Antibody Fv variants against a DUF2789 domain-containing protein

A glutamate projects from a helix of the DUF2789 domain-containing protein of Betaproteobacteria, placing a negative charge about one turn from a phenylalanine and a serine. The starting antibody Fv covered this helix and several neighbouring residues. All structures here were computed, and every statement about binding rests on a predicted score for the interface, not on a measurement.

Target sequence: MQPGHHRLQELFEQLGLPSAPEAIDAFITRHRPTSLGCALPDAPVWTPAQASFLREAIAADADWALPAEWLGQALCQPLPEG

Starting Fv: VH: QVQLQESGPGLVKPSETLSLTCTVSGFSISGLHYHWVRQAPGKGLEWLGVIYPEERAYYNTPFTSRLTISVDTSKNQFSLKLSSVTAADTAVYYCARMKALALDHWGQGTLVTVSS VL: EIVLTQSPDFQSVTPKEKVTITCRASQSVESFLHWYQQKPDQSPKLLIKHASTLESGIPSRFSGSGSGTDFTLTINSLEAEDAATYYCQQSYDVSPTFGQGTKLEIK

The two are predicted to dock like this:
């Protein structure tokens, strides 16, 4: 199984954040209300260095682009309606 | 094993351009960010700038008019050019890798002397 | 610019003693503060990342603490090989900055 979760874990490590699966879920749950509607790098949770990393990861469209896109969907977009 | 190695001329004349290259081995430079830091003799560490693999660089404010950092991913190298140098630019120049927002690997450093 | 001020600038220390070095930031850097050791004629080496996480391969006598603006590097039971200059560095901002350094010498 190719874990997209594993690659997201590596992104959190690069951002200097706790990266266990439970910590990632908690982070998203905690910060989603203030992040909805933002582009990922613009979310208010980030330090300037974290925002810069995310902006460059998206621009590179390479190693970090997929986990950054996943995080942007999870953190910044509404949950799908059933 | 990640290794970084600075190379370039050790002596540069005033008003000329200082040019250095950092060669990264044991790891691809894509996906991480690479920094230049210098240290004048007997002084502290001074951050110069960072390069991202997509060729966007950010520079310390005093250097924005004189400093260019570039990357060549096919050679696993990144480079520094500092124009219009003076004796104040005499320093050991380090390249370093940033991972998890910390500079976890440093080159051995190369002394560049600006002198006539 | 975030200014990091270390204290002391210099300390002459005795082996086996506990040594404390401080770093104060001009504004909160949360926990994005790192410590480096630089021995004479060597490049800096990462010791502590994110205020308190010991880098792999670093002896356990080194520890870090703090958050926000006030940070401490502690060396328990100093060894002669620990004679070096120590720097803090913040990665909260896009432009990292370093403290001015603290030089430790052995008496």

Numbering is sequential along each chain and follows no antibody scheme. Binder residues are marked VH or VL, and unmarked residues belong to the target. In the starting model the glutamate, E56, was surrounded by VH Y52, VH R56 and VH Y58 of CDR-H2. CDR-H1 met F53 and W64, CDR-H3 met Q14 and L15, and VL lay against G16 and the stretch from T47 to A49. Each step mutated the incumbent, meaning the best design so far, and was judged against it.

The first step, VH K99F, gave a much poorer predicted binder. The lysine in CDR-H3 had only grazed Q14, yet with phenylalanine there the Fv could not be placed reliably on the target. So faint a contact does not explain the loss, although a bulky ring might have disturbed the loop whose next residues met Q14 and L15.

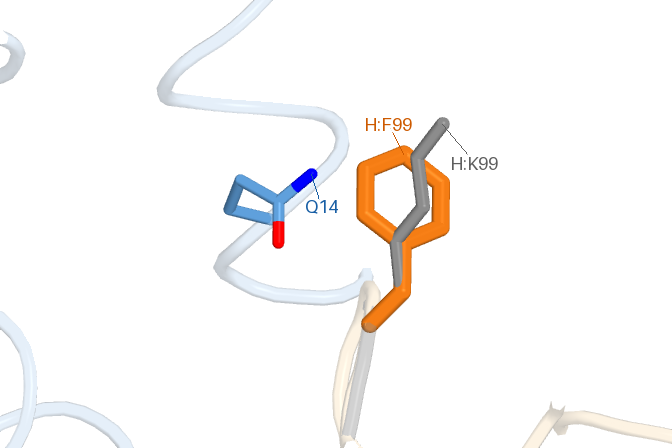
VH K99F is laid onto the earlier pose beside Q14, with the old side chain gray, the new one orange and the target blue. Throughout, dashed lines are the polar contacts of just the one model drawn; a bond that most other predictions lack is treated as absent in the text.

VL V94G, in CDR-L3, was predicted to destabilize the complex. Valine had rested against P48, a natural pairing of a small branched hydrocarbon with a proline ring, and the glycine variant had no dependable pose. Removing the side chain probably cost that nonpolar contact and may also have loosened the loop. The starting design remained the incumbent.

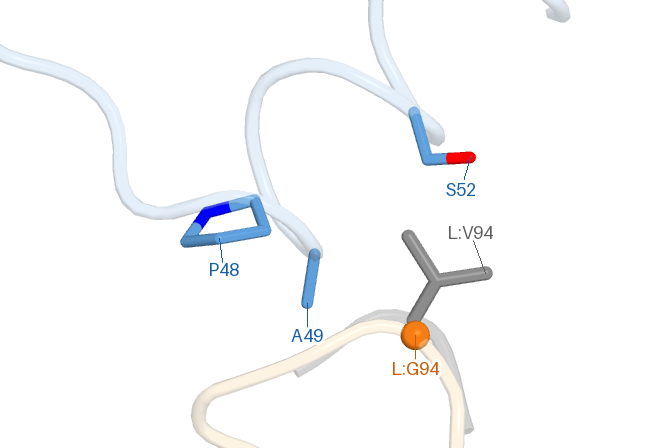
VL V94G is shown with P48, A49 and S52 of the target.

VL S91G, in the same loop, was a predicted gain and became the incumbent. Serine and glycine alike made only marginal contact with A49, but after the mutation VH L101 settled against that alanine. The benefit therefore seems indirect: losing the serine side chain may have given CDR-H3 and the target more room to fit together.

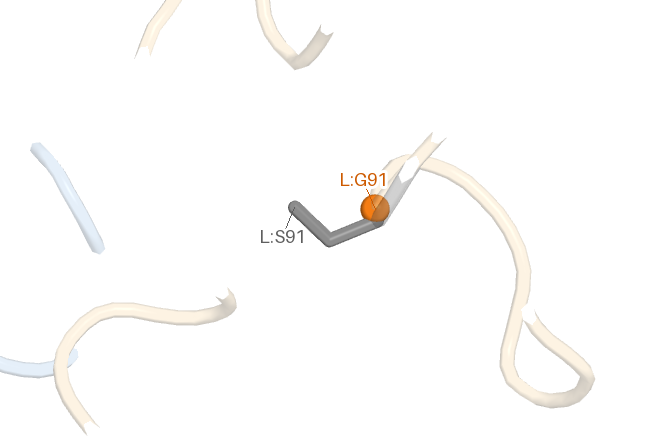
VL S91G is shown with no target residue near enough to draw.

VH G31S, in CDR-H1, was superior by the score and was also carried forward. The backbone hydrogen bond to W64 persisted, and the serine added a hydrogen bond to D63, whose carboxylate is a good partner for a hydroxyl. Elsewhere, VH P53 came to rest on A60, and VH E54 no longer sat close to the like charge of E56. Any of these changes could have contributed.

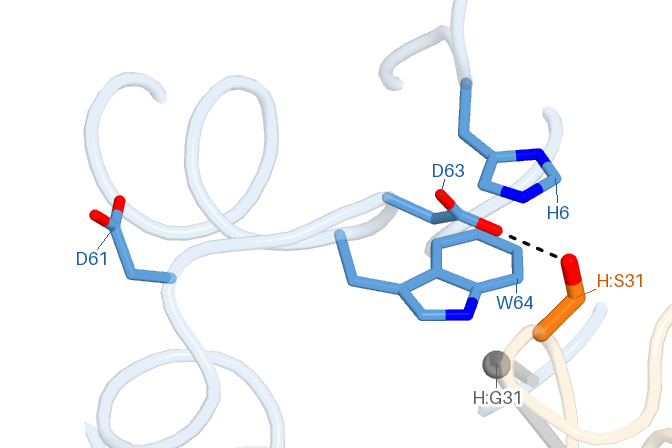
VH G31S is shown among H6, D61, D63 and W64 of the target.

VH K99L brought a large predicted loss. The lysine's glancing contact with Q14 gave way to a model with no trustworthy placement, as it had with phenylalanine. Since an aliphatic and an aromatic replacement fared alike, the position may need a charged or polar side chain for reasons that its direct contacts do not reveal.

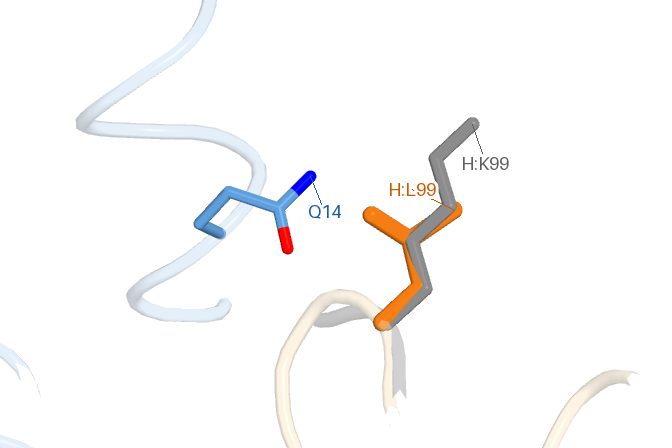
VH K99L is laid onto the earlier pose next to Q14 of the target.

The predicted effect of VH R56Q was negative. Arginine had both lain against E56 and formed a salt bridge with it, whereas glutamine kept only the packing. The contact between VH P53 and A60 also disappeared. Loss of a positive charge beside the acidic side chain is the simplest interpretation, and the arginine stayed.

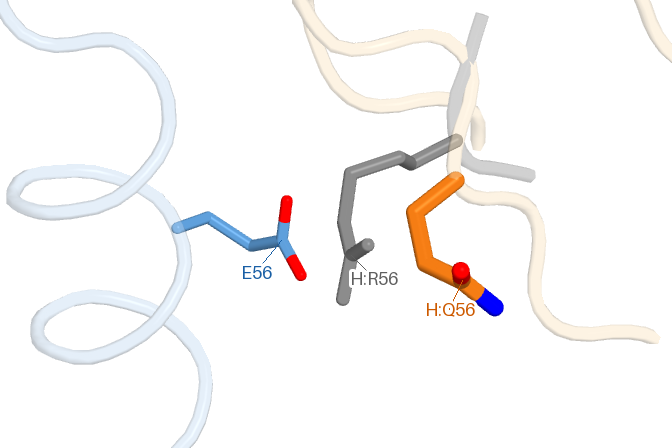
VH R56Q is shown with E56 of the target.

VH A100Q, in CDR-H3, was inferior by the score. Glutamine preserved the alanine's backbone hydrogen bond to Q14 and added packing against E13 and Q14, while VH L101 shifted from A49 to L15. The added contact evidently did not pay for itself, perhaps because confining a long polar side chain is costly or because the loop was displaced.

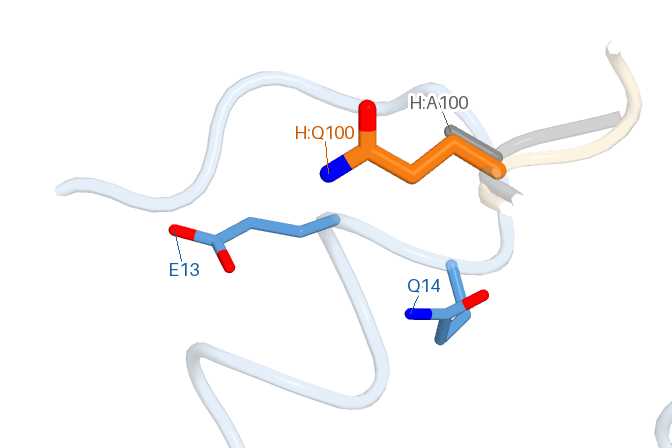
VH A100Q is shown beside E13 and Q14 of the target.

VH Y52L produced a poorer predicted binder. The tyrosine had donated or accepted a hydrogen bond at S52 while leaning on E56. Leucine still reached E56 but had no polar group for S52, and VH P53 lost its contact with A60. This suggests that nonpolar bulk alone was not enough at this position.

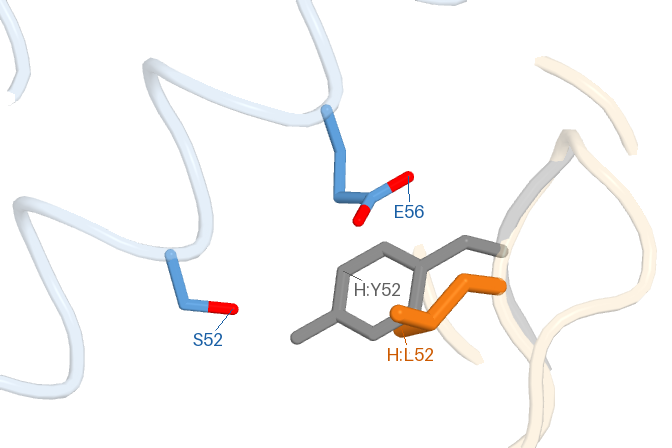
VH Y52L is shown with S52 and E56 of the target.

The next step combined VH Y52F with VH P53N and was predicted to destabilize the complex severely. In the incumbent, the tyrosine had engaged S52 and E56 and the proline had touched A60; the variant could not be positioned with confidence. Phenylalanine lacks the hydroxyl, and asparagine lacks the ring that restrains a proline backbone. Both could have mattered, but their shares cannot be separated.

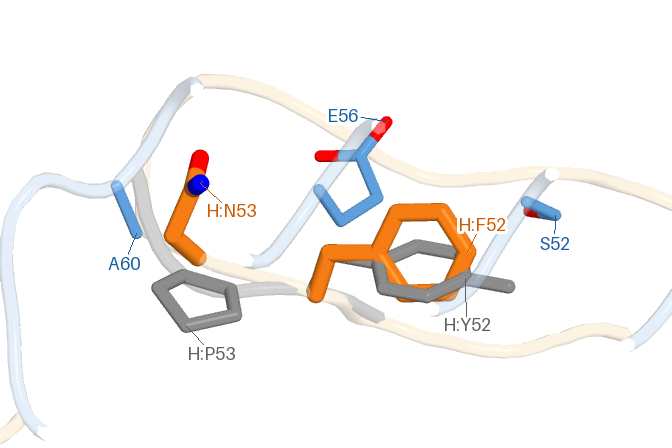
VH Y52F and VH P53N are laid onto the earlier pose with S52, E56 and A60 of the target.

VH E54R together with VH E55G gave a better predicted binder, and both mutations entered the incumbent. VH E54 had only brushed A60, but the arginine formed a salt bridge with E56 and lay along A59 and A60. Arginine suits such a surface, since its tip can pair with a carboxylate while its hydrocarbon stem covers alanines. VH position 55 had no stable target contact before or after. VH P53 left A60, and VH L101 moved from A49 to L15. The contacts point to the arginine, although removing the second negative charge or freeing the backbone with glycine may also have helped.

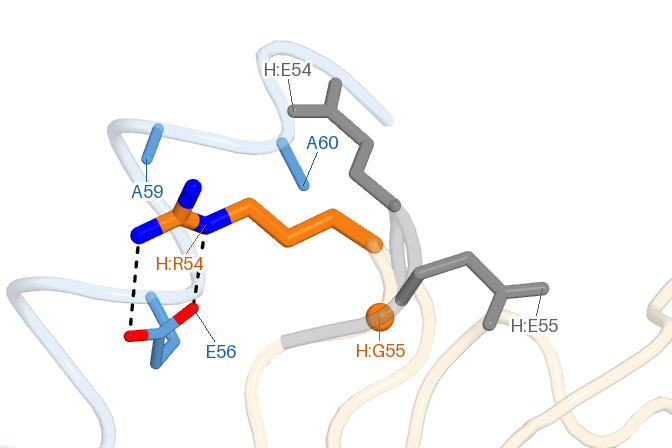
VH E54R and VH E55G are shown with E56, A59 and A60 of the target.

Pairing VH H33F with VH R54E resulted in a predicted loss. In CDR-H1, phenylalanine kept the histidine's contact with F53 and extended to E56, and VH L101 regained A49. The restored glutamate, however, gave up the salt bridge and the packing on A59 and A60, and pressed its negative charge against E56. Repulsion is a plausible cause, but the phenylalanine was not tested alone.

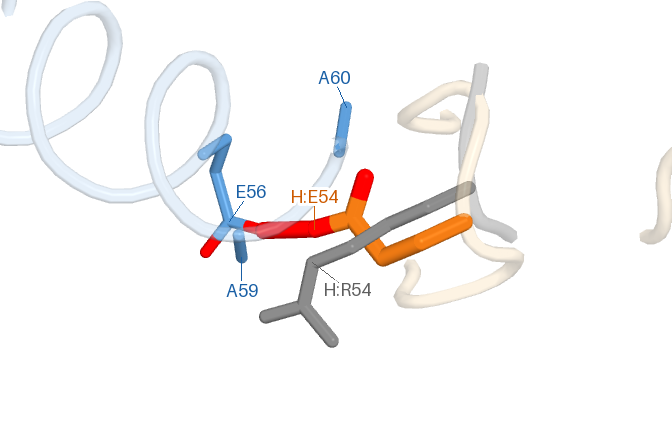
VH R54E is shown with E56, A59 and A60 of the target.

VH Y34L with VH R54S was inferior to the incumbent by the score. Neither tyrosine nor leucine at VH position 34 held a steady contact with the target. Serine still touched A59 and A60 but replaced the salt bridge to E56 with a hydrogen bond, and VH S30 gained a hydrogen bond to D63. A neutral partner may have served E56 less well, or the leucine may have altered the support beneath CDR-H1.

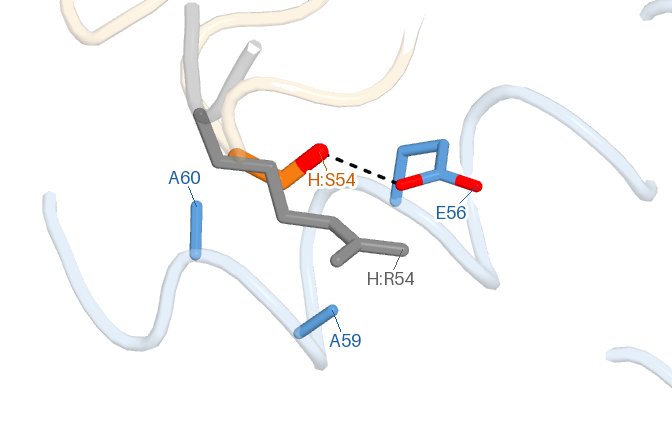
VH R54S is shown alongside E56, A59 and A60 of the target.

The joint predicted effect of VH K99Q and VL E30R was negative. Glutamine skimmed Q14 much as lysine had. In CDR-L1, the glutamate's faint contact with T47 was replaced by a hydrogen bond from arginine to the backbone of V45, and VH L101 again reached A49. These contacts do not account for the decline. It was milder than with the hydrophobic replacements of VH K99, which fits a preference for polarity there, though the second mutation and the different incumbent cloud the comparison.

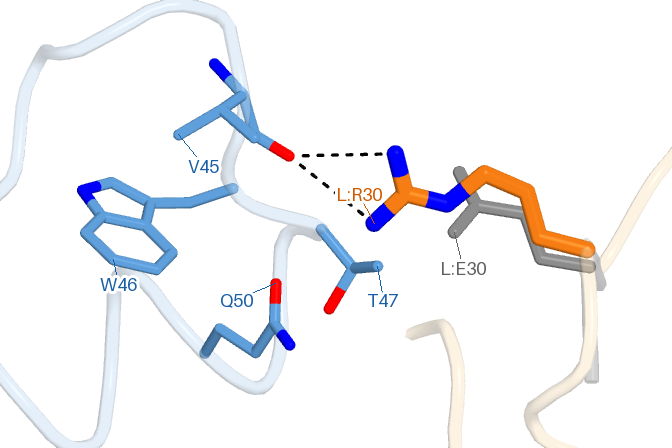
VL E30R is shown near V45, W46, T47 and Q50 of the target.

VH S30T was about neutral by the score, so the incumbent was retained. Both serine and threonine lay at the fringe of D63, and VH L101 picked up A49 without evident benefit. This edge of CDR-H1 appeared to tolerate an extra methyl group.

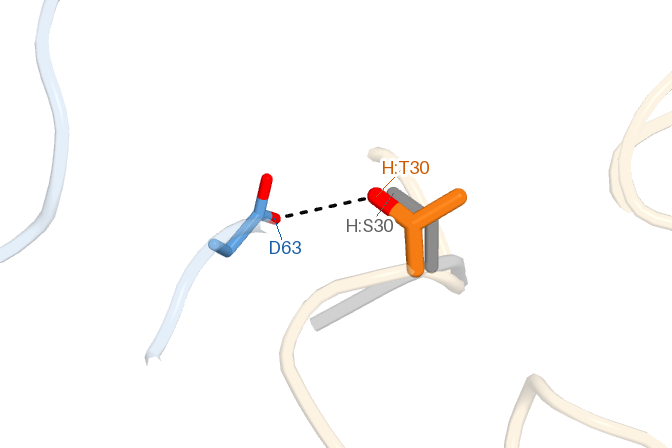
VH S30T is shown with D63 of the target.

VL G91D yielded a far poorer predicted binder. Aspartate, like glycine, scarcely reached A49, so direct contacts offer no explanation. Glycine had also outscored serine here, which suggests a tight space where a side chain is unwelcome and a partly buried charge especially so.

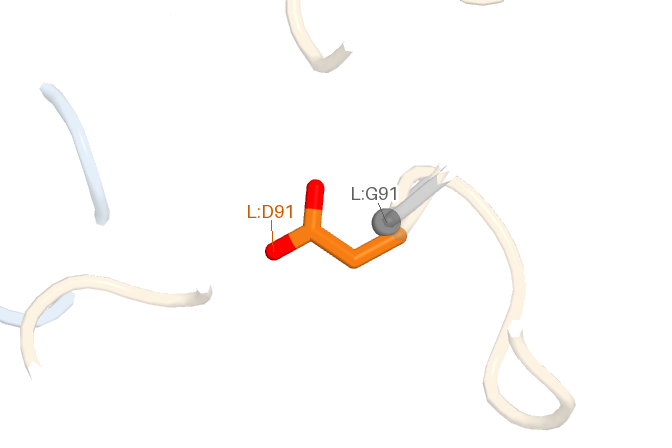
VL G91D is shown with no target residue within drawing distance.

The best design overall was the incumbent formed at the tenth step, carrying VL S91G, VH G31S, VH E54R and VH E55G. It was a far better predicted binder than the start, and its interface was modelled with moderate confidence.

Final Fv: VH: QVQLQESGPGLVKPSETLSLTCTVSGFSISSLHYHWVRQAPGKGLEWLGVIYPRGRAYYNTPFTSRLTISVDTSKNQFSLKLSSVTAADTAVYYCARMKALALDHWGQGTLVTVSS VL: EIVLTQSPDFQSVTPKEKVTITCRASQSVESFLHWYQQKPDQSPKLLIKHASTLESGIPSRFSGSGSGTDFTLTINSLEAEDAATYYCQQGYDVSPTFGQGTKLEIK

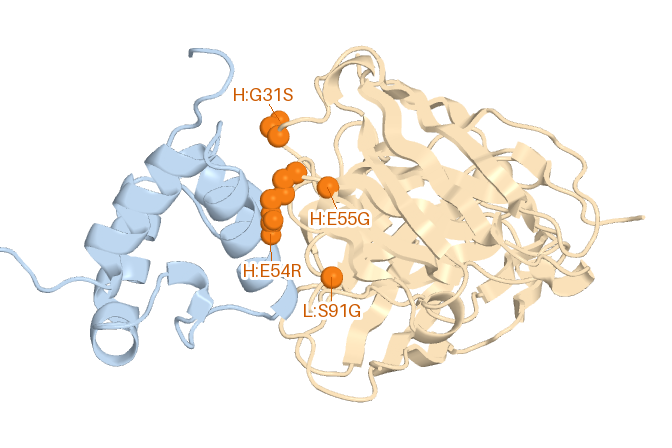
The whole final complex is shown with the target pale blue, the binder pale orange and the side chains that differ from the start as orange spheres.

Against this target, the predictions favored positive charge around E56. In the final model VH R54 made the salt bridge and covered A59 and A60, while VH R56 packed against the glutamate. They also favored tyrosine at VH position 52, where it could hydrogen bond to S52 and rest on E56. Serine was preferred to glycine at VH position 31, although only its backbone bond to W64, and not the bond to D63, remained in the final model.

The rest of the predicted interface relied on packing and backbone hydrogen bonds. VH H33 lay on F53, the small VH A100 bonded to Q14, and the nonpolar VH L101 covered L15. VL F32 and VL H50 presented rings to G16, VL Y92 held the stretch from T47 to A49, and VL V94 supplied a nonpolar side chain for P48. The predictions favored glycine at VL position 91 and lysine at VH position 99, even though both hardly met the target. They weighed against acidic residues at VL position 91 or beside E56, hydrophobic replacements of VH K99, glutamine at VH position 56 or 100, leucine in place of VH Y52, and removal of the VL V94 side chain.